# Designing a minibinder against ferrous iron transport protein A

An arginine sits in the middle of a short strand of ferrous iron transport protein A, offering a partner both a stretch of backbone and a long, positively charged side chain. Together with nearby loops and a helical patch, that strand formed the site for a 90-residue minibinder. The target comes from Planctomycetota, and the sequence used here may be a single domain of it.

Target sequence: MLTLDQLRPGEVGEIFRIEGCDGISCRLREMGFVPGEAVRFLSKAPLGDPLSCLIQGSRIALRGSEARRVFLAPPGGSTQPSLSGAASGFPEPSGRCGSGCQQMGR

Starting binder: QPTFDPNSERGESTMTLKSGKTLTFTVERDGDWITFTLYNADDPKDIFFKMEHKKNELDKVEYEFDGEVLILRMFYKSGKVKEIRLTNLQ

This is the structural model for those sequences.
Amino acid sequence: MLTLDQLRPGEVGEIFRIEGCDGISCRLREMGFVPGEAVRFLSKAPLGDPLSCLIQGSRIALRGSEARRVFLAPPGGSTQPSLSGAASGFPEPSGRCGSGCQQMGR
Amino acid sequence: QPTFDPNSERGESTMTLKSGKTLTFTVERDGDWITFTLYNADDPKDIFFKMEHKKNELDKVEYEFDGEVLILRMFYKSGKVKEIRLTNLQ
């Protein structure tokens, strides 16, 4: 299972899902980190914090802990042409939190 | 609400969380890029959000704090409007 922080500089991944239903996960989705979206890894500090990536035309800086929540589709499978189509068949990430991006309680 | 357009150099807004932490949001023009930064005013190395976007694609940016939520609206020359809401700022 591959996460955004495990890409090398210049590599492109396709987002499979965002882990969690807390404020960090909500902000990631709000910034455009959603299933099916392409993300390019630009650079990282030696410890992976901060990271810089390109998504939807924006360069976004992430902490390593945030990048580890971004799960990517497996590399090298026979699913590349159908990943955009397979995203239509995947369970939707319904991890939208309640008001204030807290757990579903409240 | 404050507005940032292509001729602006810098915009800034500040909000104090109930915890007492003060957050500063800046939007700055740096050459062909606009840089958005949200950070702890008392510890500027504590950065909550940083984003860069090409200047020439945007007409303006509106930004405001609505309570403890940062609302950022990017108005594109194409007519598209993108809204980013940063919640749960701690």

Every structure here came from a model, and each effect on binding was predicted from those structures rather than measured.

In the starting complex, the binder's fourth strand ran alongside the target's strand, with binder K50 and E52 making backbone hydrogen bonds to target A61 and R59, the central arginine. Binder F49 rested against target M31. The binder's seventh strand and the loop after it reached target Q56 and the helical residues G23, R27 and E30. Each mutant was made from the current lead, the best design up to that point, and compared with it.

## N88P

Binder N88, in the loop after the seventh strand, lay against target G23 and hydrogen-bonded through its backbone to R27. With proline there, the design was predicted to bind far worse. The mutant could not be placed reliably on the target. Proline lacks an amide hydrogen and restricts the backbone, and either property may have suited this loop poorly.

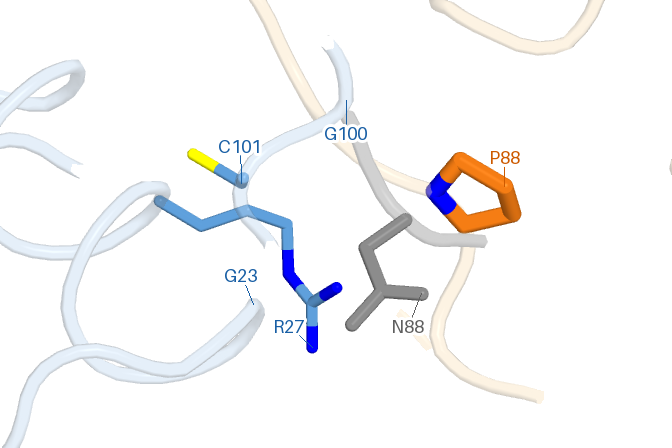
N88P laid onto the starting pose near target G23 and R27, with the old side chain gray, the new one orange and target residues blue. In every panel, a dashed line is a polar contact in that particular model; the text goes by what most predictions agree on, which may be fewer bonds.

## L86S

On the seventh strand, binder L86 leaned against target R27. Mutating it to serine was predicted to weaken binding greatly, and no dependable arrangement of the complex emerged. Leucine can cover the hydrocarbon stem of an arginine, which a small, polar serine probably could not do.

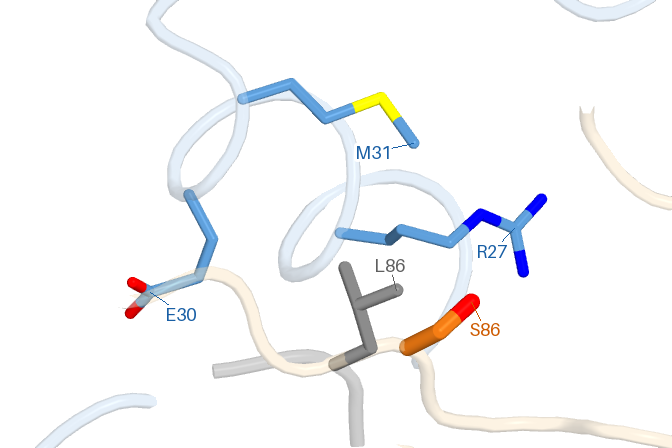
L86S beside target R27, E30 and M31.

## I84V

Binder I84, on the same strand, only grazed target E30 and M31. Trimming it to valine was predicted to impair binding. The model gave no trustworthy placement for this mutant. Such light contacts hardly explain the result, although the missing carbon may have helped fill space near the interface or within the binder.

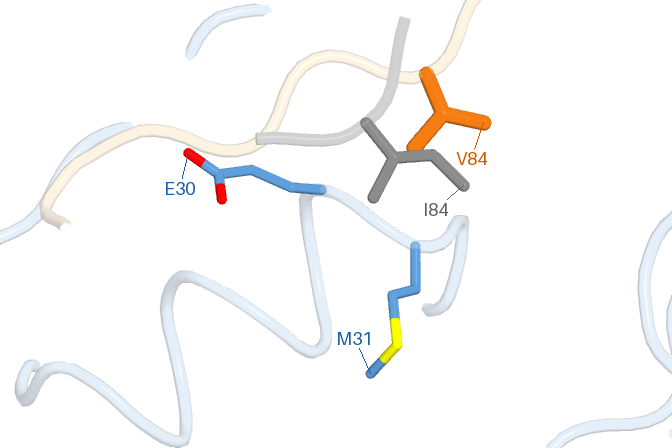
I84V with target E30 and M31.

## M51E

In the fourth strand, binder M51 nestled against target S58 and I60. Glutamate in its place was predicted to be highly deleterious, and the binding mode became uncertain. A likely reason is the cost of stripping water from a charged group to set it beside an isoleucine.

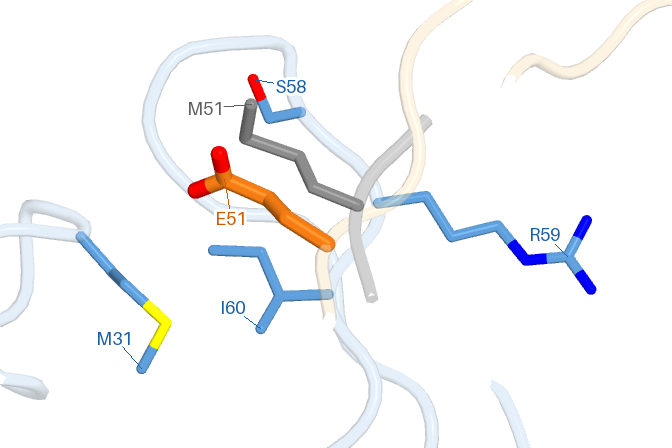
M51E among target M31, S58, R59 and I60.

## T87Y

The binder's loop residue T87 sat against target E30. The tyrosine mutant was predicted to bind worse. Without a reliable model of its complex, the cause is open, but a large ring may have been hard to fit where a compact threonine had been. The starting design remained the current lead.

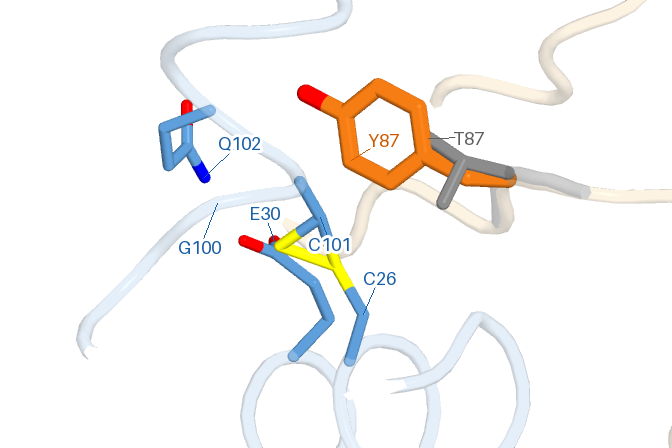
T87Y near target C26, E30 and G100 to Q102.

## K54P

Binder K54, toward the end of the fourth strand, had no consistent contact with the target. Replacing it with proline was predicted to strengthen binding greatly, and this mutant became the current lead.

The proline itself only brushed target G57, but the binder settled into a different position. Its H53 now lay against G57 and hydrogen-bonded to target S58, which it had previously just rested on. Proline may have held the end of the strand in a shape that fitted the target's loop.

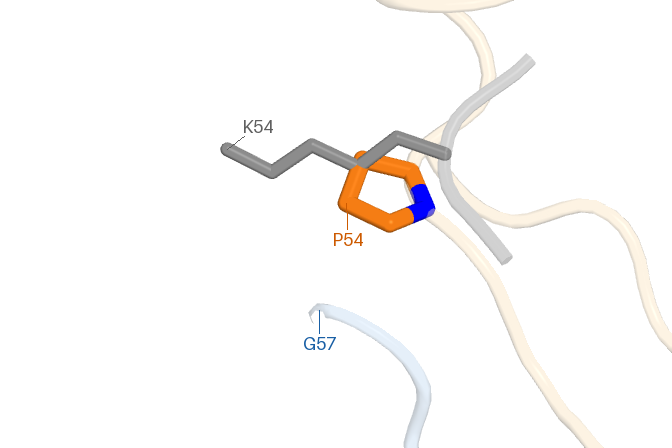
K54P next to target G57.

## N88P alongside P54

In the current lead, which now carried P54, binder N88 still touched target G23, though without its backbone bond to R27. Proline at 88 was again predicted to be very harmful. It made no lasting target contact, the binder moved, and binder T87 lost its contact with target E30. With no bond to R27 to lose this time, a distorted loop is the likelier explanation for both results.

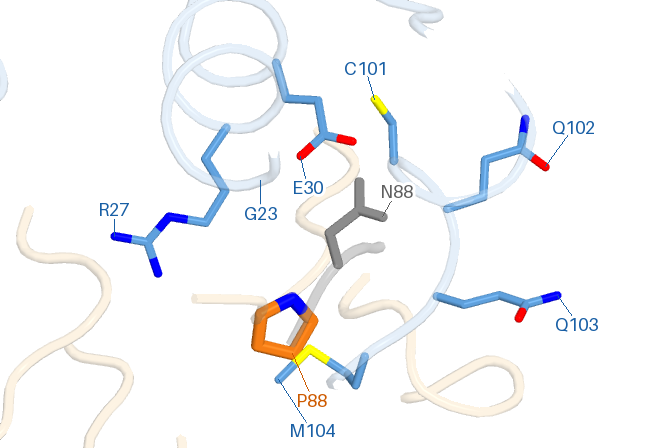
N88P with target G23, R27, E30 and C101 to M104.

## W33E

From the third strand, binder W33 lay against target R59. Exchanging it for glutamate was predicted to weaken binding, even though E33 formed a salt bridge with that arginine. An exposed ion pair competes with water, and it was perhaps worth less than the broad face of tryptophan, especially as binder E52 already supplied a countercharge.

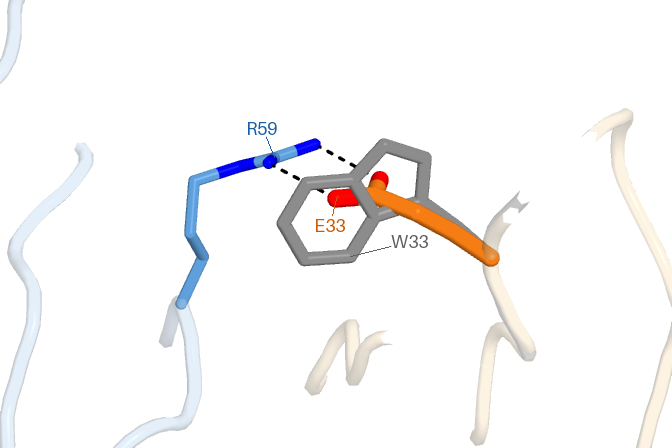
W33E at target R59, with the earlier binder laid onto the mutant's pose.

## K82N

Binder K82 reached from the seventh strand to hydrogen-bond with target Q56. An asparagine here was predicted to impair binding. N82 found no regular partner on the target, and the binder changed position. Asparagine can form hydrogen bonds too, but it was probably too short to span this gap.

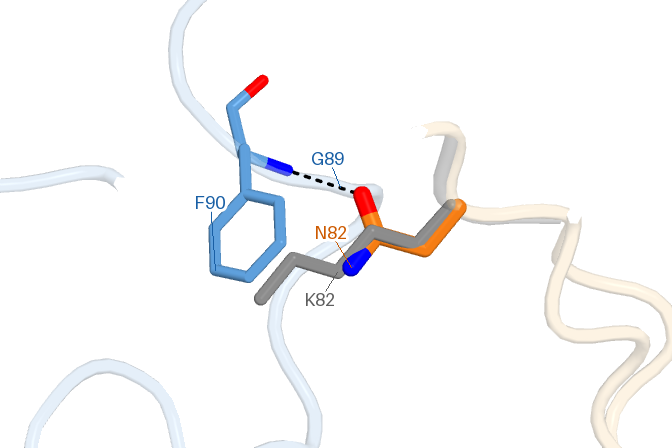
K82N near target G89 and F90, with the earlier binder laid onto the mutant's pose.

## N88E

This mutation put glutamate in place of binder N88, the loop residue touching target G23. It was predicted to be deleterious, though less so than proline. E88 still lay against G23, so the contacts do not explain the loss. The loop may simply have favored a shorter, neutral side chain.

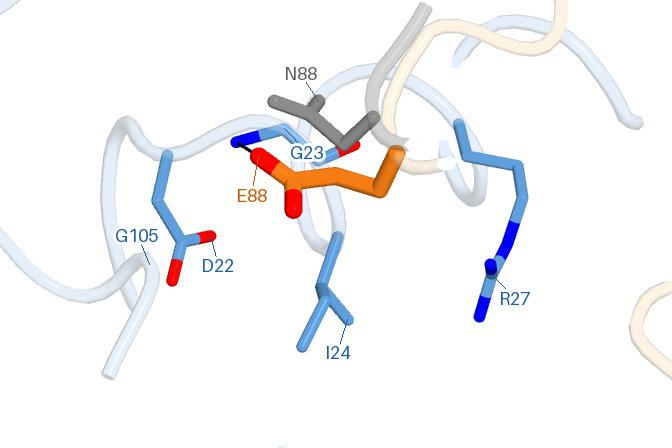
N88E near target D22, G23, I24 and R27, with the earlier binder laid onto the mutant's pose.

## H53L

In the current lead's fourth strand, H53 rested on target G57 and hydrogen-bonded to its backbone and to S58. The leucine mutant was predicted to bind much worse. The binder shifted, leaving L53 against S58 without those bonds. Leucine has similar bulk but no polar side-chain atoms, which suggests that histidine's hydrogen bonding mattered here.

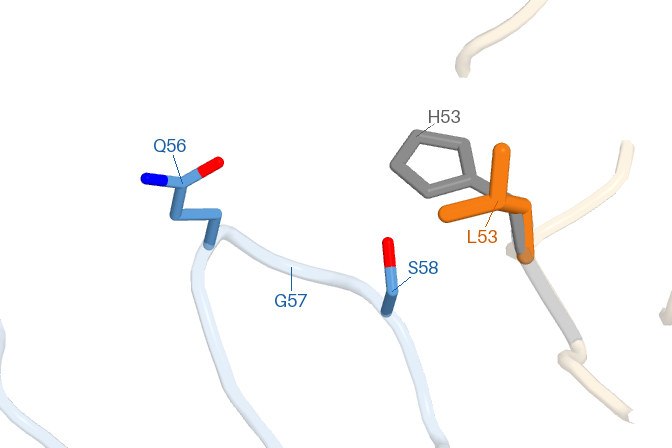
H53L beside target Q56, G57 and S58.

## P54Q

Binder P54, in light contact with target G57, was changed to glutamine. The mutation was predicted to impair binding severely. Q54 had no stable target contact, and as the binder moved, H53 lost its hold on target G57 and S58. This fits the idea that proline organized the neighboring backbone.

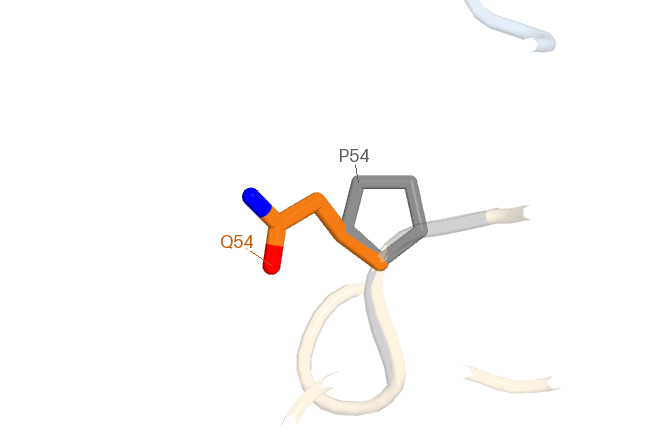
P54Q with the earlier binder laid onto the mutant's pose and no target residue near enough to draw.

## P54E

Glutamate was also tried in place of binder P54, at the edge of target G57. This mutant was predicted to bind far worse. E54 did not engage the target, and in the altered pose binder H53 no longer lay on G57 and traded its hydrogen bond to target S58 for simple contact. A new salt bridge from binder D46 to target R63 apparently did not compensate.

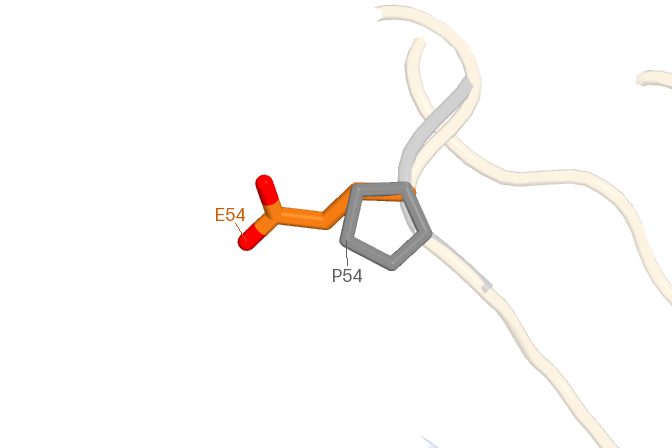
P54E with the earlier binder overlaid on the mutant's pose and no target residue within drawing range.

## P54L

Leucine offered a nonpolar replacement for binder P54 and its glancing contact with target G57. It was predicted to be very harmful. L54 made no persistent contact, the binder moved, and the bridge from binder D46 to target R63 appeared again.

This time binder H53 kept its contacts, so their loss cannot be the whole story. Lysine, glutamine, glutamate and leucine all fell far short of proline despite their different chemistries, pointing to its backbone constraint as the likely advantage.

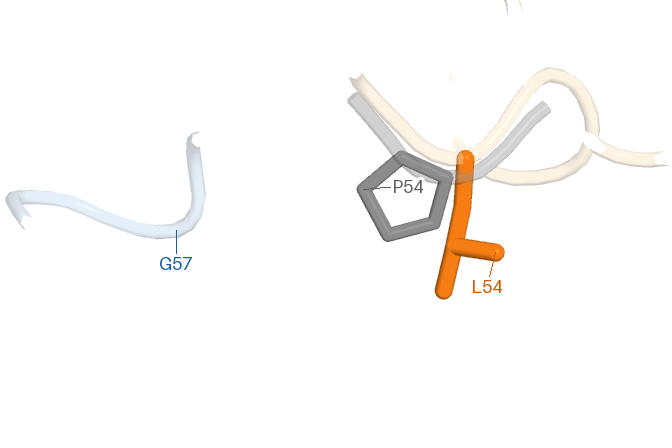
P54L next to target G57.

## E52Y

Binder E52, in the fourth strand, held target R59 through both backbone pairing and a salt bridge. Tyrosine at this position was predicted to weaken binding sharply, and the model could not settle on a convincing complex. Tyrosine could in principle keep the backbone bond, so the lost charge or added bulk was the more probable cause.

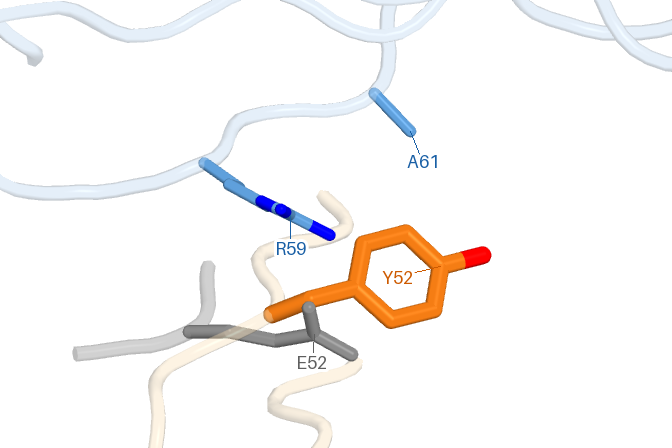
E52Y with target R59 and A61.

## K82T

Binder K82, the hydrogen-bond partner of target Q56, was mutated to threonine. The change was predicted to be strongly deleterious. The binder repositioned, and T82 had no consistent contact with the target. As with asparagine, a shorter, uncharged side chain seems to have been unable to stand in for lysine.

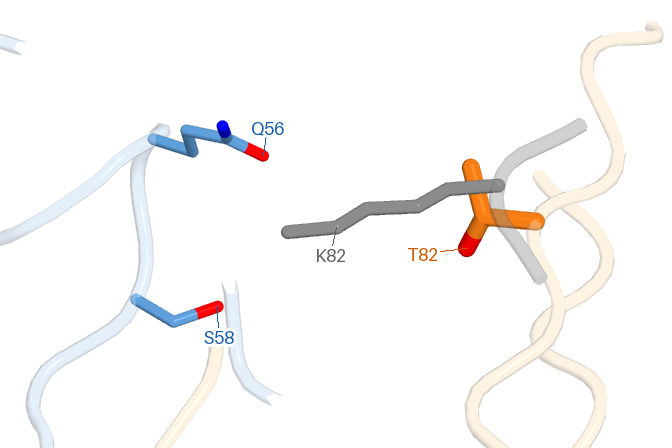
K82T near target Q56 and S58.

## M51L

Leucine replaced binder M51 where the fourth strand met target S58 and I60. The mutant was predicted to bind worse. L51 touched the same residues, so the contacts alone give no reason. Leucine kept the nonpolar character that glutamate had removed, but its branched shape may have fitted less snugly than flexible methionine.

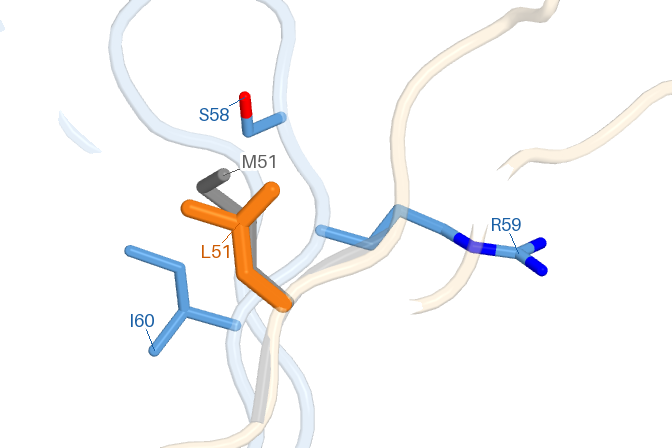
M51L against target S58, R59 and I60.

## I84E

In the current lead, I84 on the seventh strand only skimmed target E30. Glutamate there was predicted to impair binding greatly, leaving no credible placement of the binder. Repulsion from E30 may have contributed. Taken with the valine mutant, the result suggests that this position needed enough nonpolar bulk, possibly to support the binder's own fold.

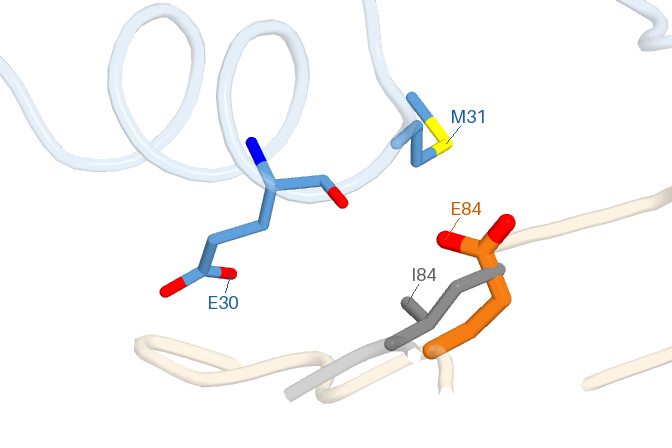
I84E beside target E30 and M31.

## F48D

Binder F48, early in the fourth strand, made only faint contact with target R27. Changing it to aspartate was predicted to improve binding, and the mutant became the current lead. With the binder in an adjusted position, D48 formed a salt bridge to R27 and a hydrogen bond to it through the backbone. A small acid probably complemented this arginine better than a ring that scarcely reached it.

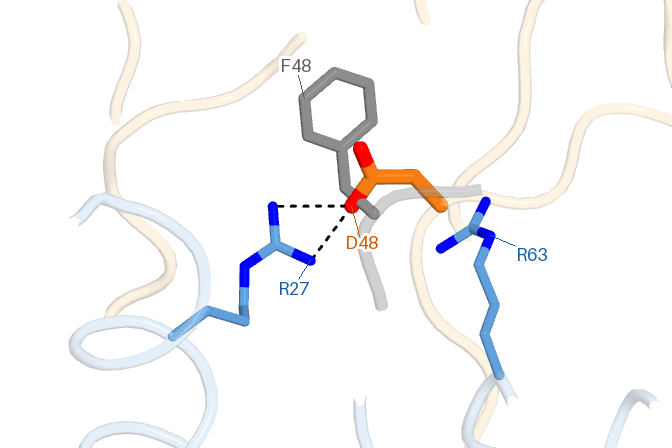
F48D with target R27 and R63.

## The design with F48D and K54P

The best design overall carried F48D and K54P, and was predicted to bind far better than the start.

Final binder: QPTFDPNSERGESTMTLKSGKTLTFTVERDGDWITFTLYNADDPKDIDFKMEHPKNELDKVEYEFDGEVLILRMFYKSGKVKEIRLTNLQ

Its interface was modelled with confidence and kept the original strand pairing. Binder I47 also made a backbone hydrogen bond to target R63, and binder T87 hydrogen-bonded to target E30. Binder N88 was no longer among the steady contacts.

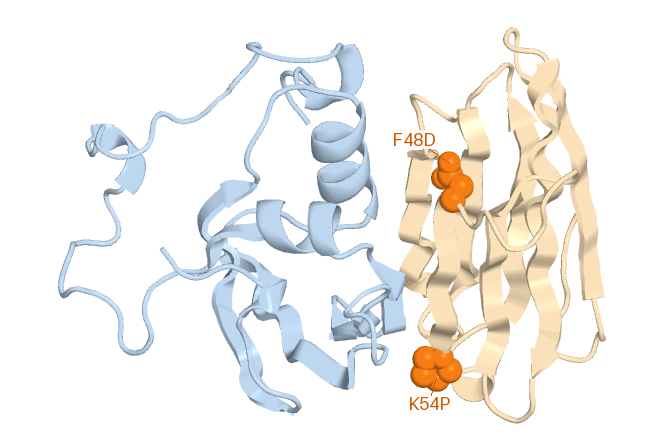
The whole final complex, with the target pale blue, the binder pale orange and the side chains changed by F48D and K54P as orange spheres.

## What this target wants from a binder

The predictions favor a binder strand that pairs with target R59 and A61 through the backbone at positions 52 and 50. Along that strand, they favor aspartate at 48 for target R27, flexible nonpolar methionine at 51 for S58 and I60, glutamate at 52 for R59, and hydrogen-bonding histidine at 53 for G57 and S58. Proline is strongly preferred at 54, apparently for its shape. Binder F49 covered target M31 in both the starting and final designs, but was never varied.

Around the strand, the predictions favor a broad aromatic at binder position 33 against target R59, a long lysine at 82 reaching Q56, and nonpolar bulk at 84 and 86. In the following loop, they prefer compact, polar threonine at 87 and asparagine at 88.

They argue against acids at binder positions 33, 51, 84 and 88, shorter side chains at 82, 84 and 86, tyrosine at 52 or 87, leucine at 51 or 53, and proline at 88. Despite the site's arginines, a new salt bridge was not enough on its own. An added acid was predicted to help only where it replaced a marginal contact and found a positive partner.